The target is the TOD1/MUCI70 glycosyltransferase-like domain-containing protein from Phaeodactylibacter xiamenensis.

Target sequence: MQFTGSAILSLFREALRQSPFVLFRHPYRDCIYEEADWCTRHHKDDPVLIQKTVDTIRTQNYPPHQGLAACGLIARQHHHAAVIQFSNAWWHFYQQHSRRDQLSFNYIAWQQQLPFRALPINIYDNPYLSIAPHKNRG

Starting nanobody, numbered sequentially along the chain: QVQLVESGGGLVQAEGSLRLSCLVSGDISSYSGLGWYRQAPGKQREFVARIYDDGDTYYADSVRGRFTISKDNSKKTLYLQMGSLQPEDTAVYYCRLIYYNGYWGQGTQVTVSS

The predicted pose of the binder on its target:
Amino acid sequence: MQFTGSAILSLFREALRQSPFVLFRHPYRDCIYEEADWCTRHHKDDPVLIQKTVDTIRTQNYPPHQGLAACGLIARQHHHAAVIQFSNAWWHFYQQHSRRDQLSFNYIAWQQQLPFRALPINIYDNPYLSIAPHKNRG
Amino acid sequence: QVQLVESGGGLVQAEGSLRLSCLVSGDISSYSGLGWYRQAPGKQREFVARIYDDGDTYYADSVRGRFTISKDNSKKTLYLQMGSLQPEDTAVYYCRLIYYNGYWGQGTQVTVSS
């Protein structure tokens, strides 16, 4: 992932003045449950872990169509108490569930009441970011 | 702390209109927007509409074209203008911060009679 440095830093700086945690809206989907189905169909993680993740989230009555973040780029205030609390909860969730950020970020932020802003920029198609091919996704 | 209070519900005949209001108290500048959910008797709560802090809107398919979400930042009020109401729209309507596990208040009852 490549950036146009000064443009993206300015964008984050402005957004971080209002929120301690900033990332981007998912450009194509808005529901964690639909994202889980998409991930299963496209083999993005072990389907047993995806199902375990969905079952946990559903048991907690997480609403459908709550919105969905694209987690490829995140800016945050490292020392903000809500960010620390969220980060700890998110890490613990990961150790027992799917490794797809987009199957857990919105749920953990919801559960932990993290104030965050999801900017309307498609991180895959925008004038601020270039995505270079570099990962073997297995 | 953020509080959200719904009002404007009532009894209306099919094809009628209502406007719901949601009064916001507290600072919401750290959040991405506001939305409406509804719950009919014996059913799970379902998404109706949301408006992001930049003004973008998103609607459930069942209400698209009939309902309009809007906000007035100076009055700290979220609105849902409901038109062409049908008996299937009968529900308690709730407003919420999007992405946020907050309180489900009392809501406001909308009843659409034939």

Every structure and outcome here comes from a prediction model, and no binding has been measured.

Problem: What does D54Q/Y100D, which changes both CDR2 and CDR3, do to the starting design?

Solution: The pair is predicted to impair binding severely. Originally, the binder's D54 forms a salt bridge with target R25, and its Y100 rests against target Q113. The variant cannot be placed reliably, so its contacts are unknown. Glutamine gives up the charge that suits R25, and aspartate replaces a broad ring with a small acid. Either could be responsible, and the starting nanobody remains the working design.

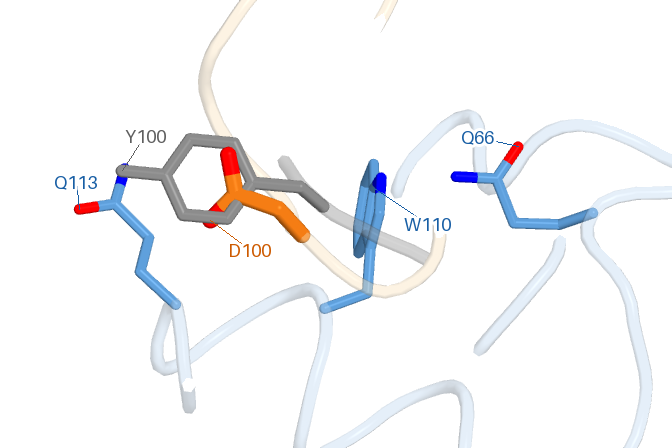
Y100D, overlaid on the earlier pose near target Q66, W110 and Q113, with the old side chain gray, the new one orange and target residues blue. These views use one predicted model apiece and draw its polar contacts as dashes; a bond that most other predictions lack is treated as absent in the text.

Problem: How does Y99M in CDR3 affect the interface?

Solution: It is predicted to be harmless, though no real gain. The tyrosine lies against target Q66, G67, F116 and A118, while methionine keeps only G67 and F116. A long, flexible hydrophobic side chain can apparently do the ring's essential work here. The working design keeps Y99.

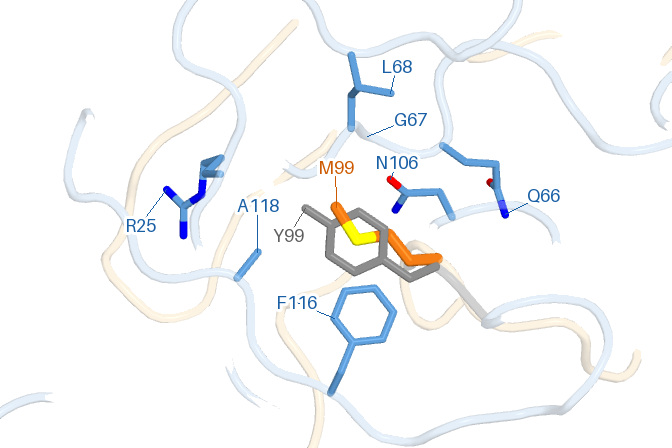
Y99M with surrounding target residues, including Q66, G67, F116 and A118.

Problem: What happens when S29G removes a small side chain from CDR1?

Solution: The predicted effect is negative. The serine only grazes target Q18 and R117, yet with glycine the binding mode becomes uncertain. Such faint contacts hardly explain the result, though glycine may make the loop too flexible. S29 stays.

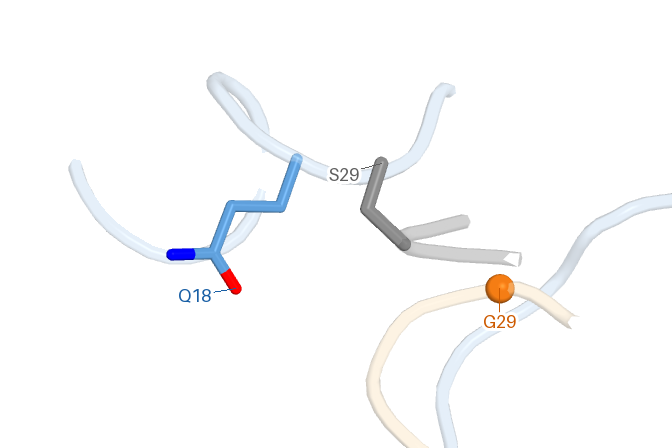
S29G near target Q18.

Problem: How does CDR2 respond to D53E/Y58K?

Solution: This combination is expected to enhance affinity greatly. The binder's Y58 only brushes target D30, whereas K58 forms salt bridges with D30 and the helical E34 and leans against H65. A long, positive side chain is a natural match for this acidic patch. Position 53 moves the other way: aspartate pairs with target R25 and R117, but glutamate finds no stable partner.

Elsewhere, the binder's framework Y37 gains hydrogen bonds to the backbone of target P64 and H65, while its S30 loses those to Q18, S19 and F116. The lysine looks like the source of the gain, but this trial cannot separate the two mutations. Both enter the working design.

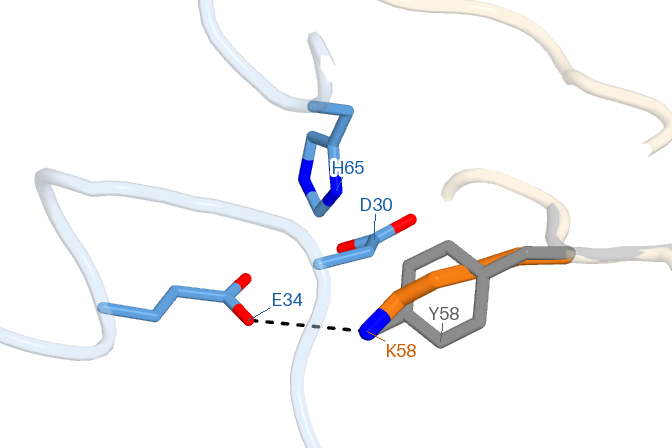
Y58K beside target D30, E34 and H65, with the old binder overlaid on the new pose.

Problem: What is the effect of G102S in CDR3?

Solution: The mutation is predicted to be very harmful. The glycine has no lasting contact with the target, and the serine variant has no trustworthy pose, so contacts offer no explanation. The loop may need a backbone shape that glycine adopts easily, or it may lack room for a side chain. G102 is retained.

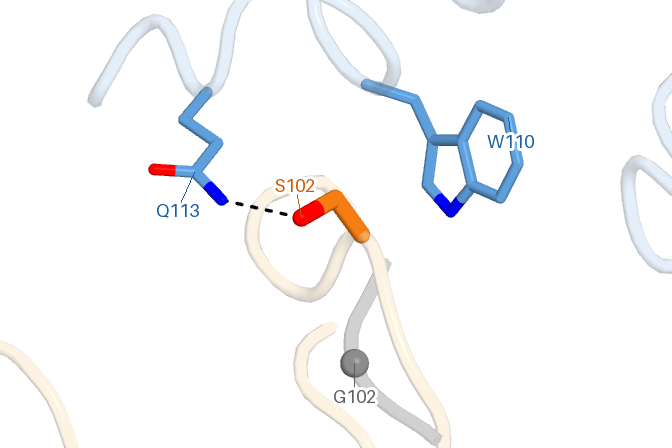
G102S near target W110 and Q113.

Problem: What follows from I98L/Y99S, at neighboring positions in CDR3?

Solution: Together they are expected to reduce affinity sharply. Isoleucine and leucine at 98 both sit against target Q66. In the working design, Y99 covers target Q66, G67 and F116 and hydrogen bonds with Q66, Q113 and N106. Serine keeps only a backbone bond with Q66 and contact with F116. The pose shifts, and the binder's N101 loses its packing against target Q113.

Since methionine was tolerated at 99, lost bulk is a likelier cause than lost aromaticity, although I98L is not tested separately. Neither mutation is kept.

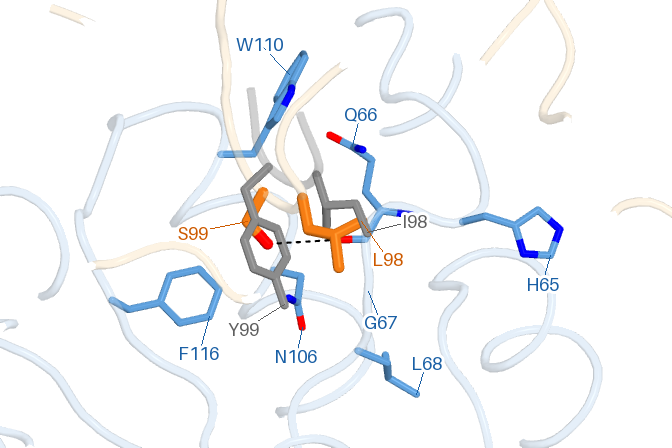
I98L/Y99S among target residues including Q66, G67, N106 and F116.

Problem: What difference does L97F make in CDR3?

Solution: Predicted binding is essentially unchanged. Both side chains make only glancing contact with target Q66, so the ring adds little. Elsewhere, the binder's E53 gains a salt bridge with target R117, while its K58 loses those with D30 and E34, changes that may offset each other. The working design keeps L97.

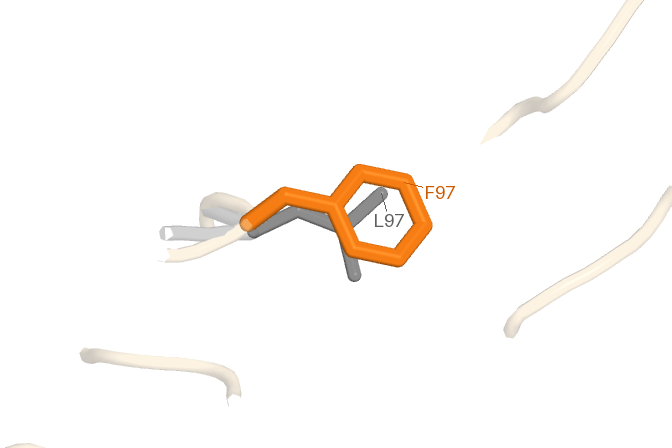
L97F, with no target residue close enough to be drawn.

Problem: How does the design fare with I98L/Y100F?

Solution: The pair is predicted to improve binding. Position 98 again stays against target Q66. Y100 makes a backbone hydrogen bond to target W110, whereas F100 lies against target F116, a plausible home for a nonpolar ring. The binder's L97 gains a backbone hydrogen bond to Q66, and its E53 pairs with R117, although its N101 gives up a hydrogen bond to W110 and packing against Q113.

The credit cannot be divided, but leucine is evidently acceptable at 98, which points further toward Y99S as the earlier trouble. Both mutations join the working design.

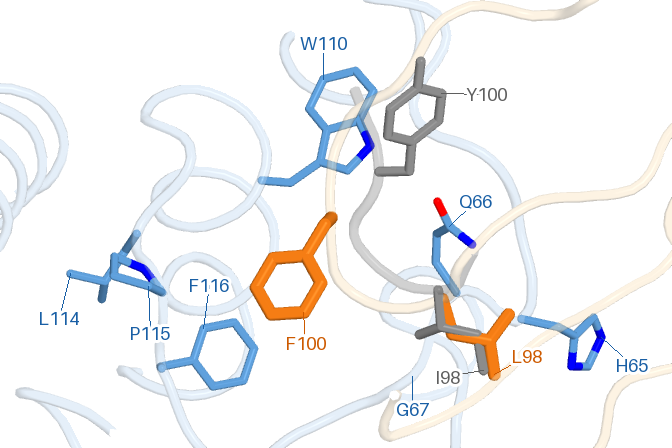
I98L/Y100F near target Q66, W110, P115 and F116.

Problem: What does L97P/Y99F do to the same loop?

Solution: The predicted effect is strongly negative. L97 hydrogen bonds to target Q66 through its backbone, while proline makes no persistent contact. F99 still meets target G67 and F116 and trades L68 for N106, but the backbone bond that Y99 makes with Q66 is gone. The binder's F100 also leaves target F116.

Proline lacks an amide hydrogen and restricts the backbone, so it may distort the stretch that runs along Q66. A cost from Y99F cannot be excluded, and both mutations are dropped.

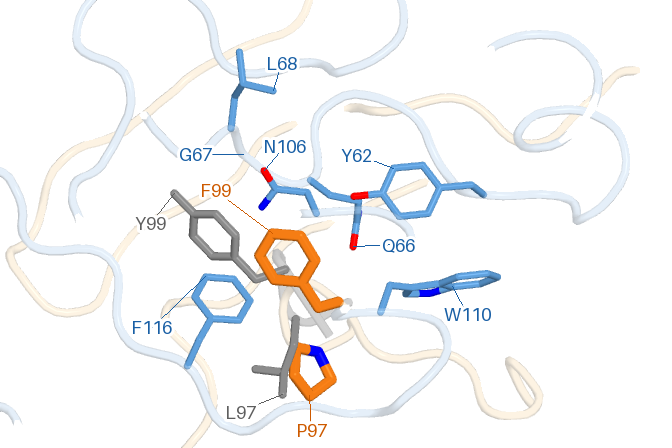
L97P/Y99F with target residues including Q66, G67, L68, N106 and F116.

Problem: What happens if E53D restores the original CDR2 aspartate?

Solution: The reversion is predicted to impair binding. Both acids form a salt bridge with target R117, but only glutamate also rests against target P120. The binder's L97 loses its backbone bond to target Q66 as well. In this setting, the extra methylene seems to offer useful reach, so E53 stays.

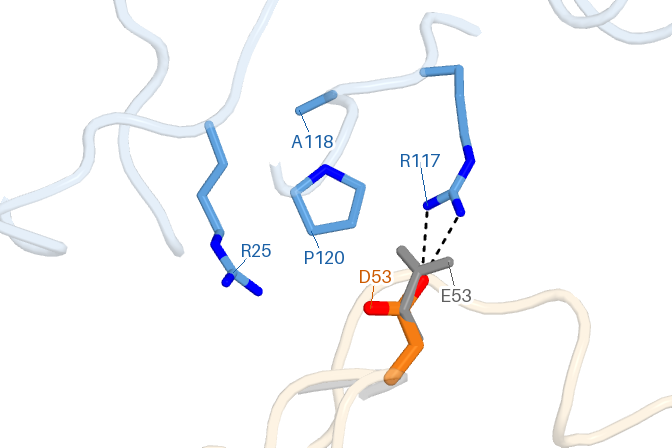
E53D near target R25, R117, A118 and P120.

Problem: How does L98S in CDR3 affect the design?

Solution: A large drop in affinity is expected. Leucine fits against target Q66, which serine scarcely reaches. The binder's framework loosens too, with Y37 losing its packing against target P64 and W104 against P63. New contacts from the binder's S32, R50 and K58 do not compensate. A bulky hydrophobic residue at 98 probably helps seat this target loop against the framework, and L98 remains.

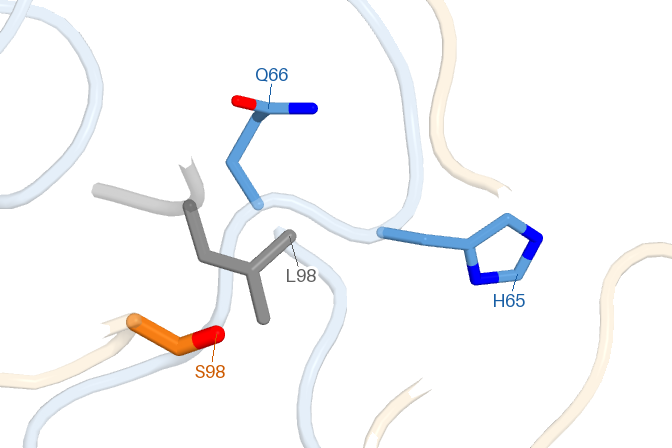
L98S beside target H65 and Q66.

Problem: What comes of placing a large ring in CDR2 with D54W?

Solution: It is predicted to be highly harmful. The aspartate forms a salt bridge with target R25, and with tryptophan no dependable pose emerges. Lost charge, added bulk or both could be the cause. Charge is the common thread with the earlier variant containing D54Q. The working design keeps D54.

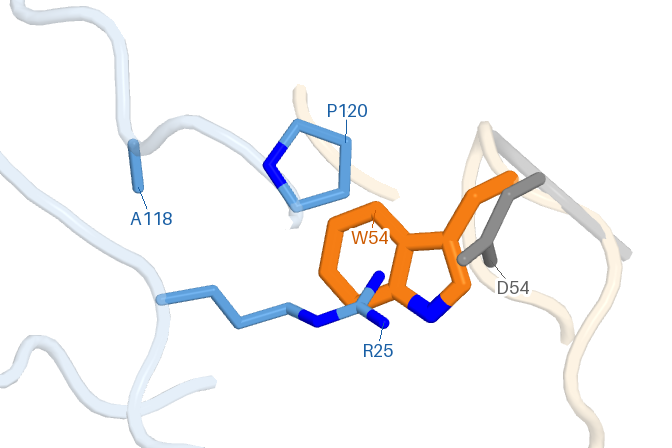
D54W, overlaid on the earlier pose near target R25, A118 and P120.

Problem: What is the effect of S32Q in CDR1?

Solution: This mutation is predicted to be helpful. In the working design, the serine only skims target R117. Glutamine lies along R117, hydrogen bonds to it, and also bonds to the backbone of target F116 and A118, as serine did in the starting pose. Its longer amide side chain appears to bridge a gap that serine no longer spans. The binder's R50 also settles against target D30, while its L97 loses the backbone bond to Q66. S32Q is carried forward.

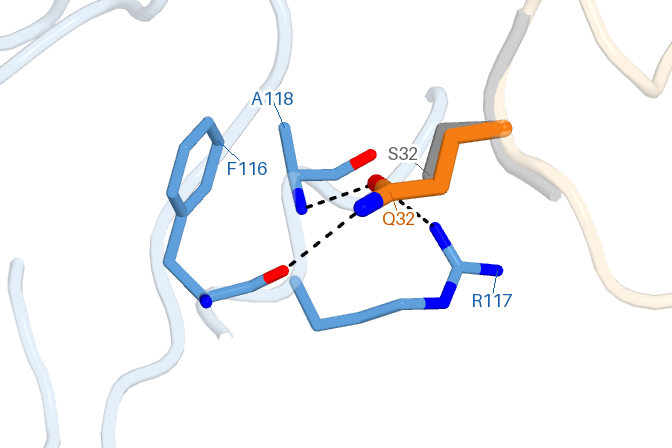
S32Q beside target F116, R117 and A118.

Problem: How does Y52L/D54N change the way CDR2 meets the target?

Solution: These mutations are expected to reduce affinity substantially. The binder's Y52 lies against target R25 while D54 pairs with its charge. Leucine makes only marginal contact with R25, and asparagine has no consistent partner. The binder's Q32 also loses its hold on target F116 and R117, and new contacts from its R96, Y99 and N101 fall short.

Asparagine is close to aspartate in size, so the result fits a need for charge at 54, though losing the ring at 52 may matter too. The working design is unchanged.

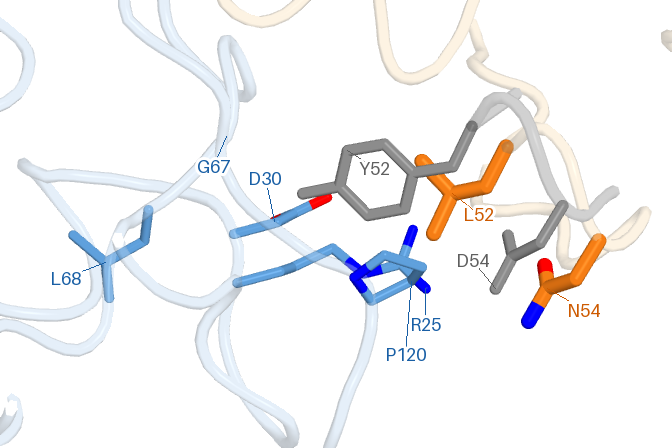
Y52L/D54N with nearby target residues, including R25, D30 and P120.

Problem: What about R50K/Y52F, a pair of conservative CDR2 mutations?

Solution: Their predicted effect is negative. K50 preserves the arginine's salt bridge with target D30, and adds contact with H65 and hydrogen bonds to the backbone of both. F52 meets target R25 much as tyrosine does. Other CDR2 residues gain contacts with target P120 and R25, but the binder's K58 loses E34 and H65. That loss may contribute, although L97F cost K58 its salt bridges without harm, so the contacts do not settle the matter. Neither mutation is adopted.

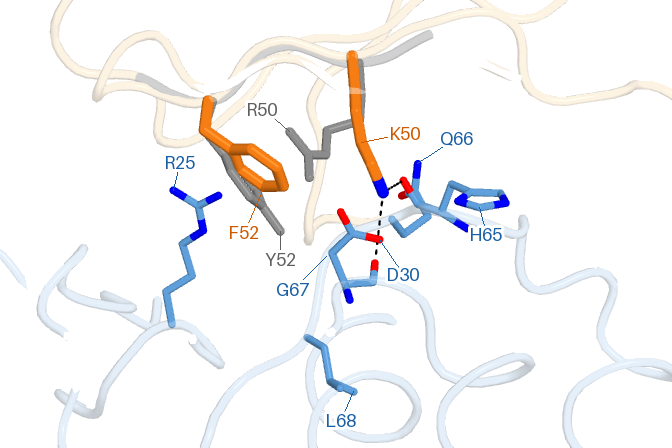
R50K/Y52F near target residues including R25, D30 and H65.

The best design overall carries S32Q/D53E/Y58K/I98L/Y100F. It has a confidently modelled interface and is predicted to bind far better than the starting nanobody.

Final sequence: QVQLVESGGGLVQAEGSLRLSCLVSGDISSYQGLGWYRQAPGKQREFVARIYEDGDTKYADSVRGRFTISKDNSKKTLYLQMGSLQPEDTAVYYCRLLYFNGYWGQGTQVTVSS

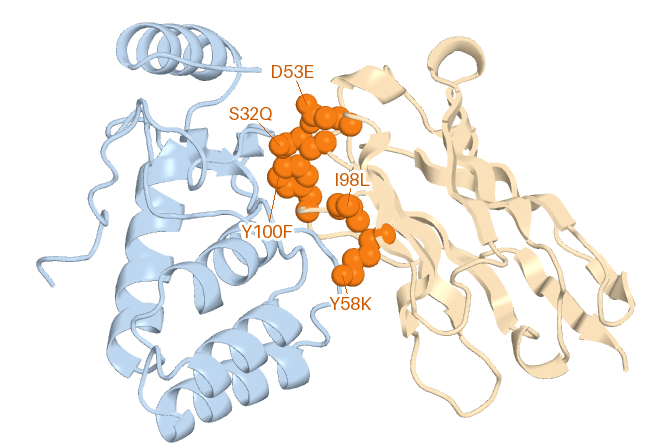
The final complex, with the target pale blue, the binder pale orange and the side chains that differ from the start shown as orange spheres.

For this target, the predictions favor a CDR2 with complementary charges: aspartate at 54 for target R25, glutamate at 53 for R117, and R50 and K58 for the acidic D30 and E34. The binder's Y52 adds a ring against R25. In CDR1, they favor glutamine at 32, long enough to hydrogen bond with the target's F116 to A118 segment.

In CDR3, the predictions favor hydrophobic bulk: leucine at 98 against target Q66, tyrosine or methionine at 99 against G67 and F116, and phenylalanine at 100 against P115 and F116. The binder's framework Y37, F47 and W104 cradle the target loop from P63 to Q66, though no trial changes them.

The predictions argue against serine at 98 or glycine at 29, and against replacing D54 or G102. Serine at 99, proline at 97, aspartate at 100 and substitutions at 50 and 52 also look unfavorable, with the caveat that each appears only alongside another mutation.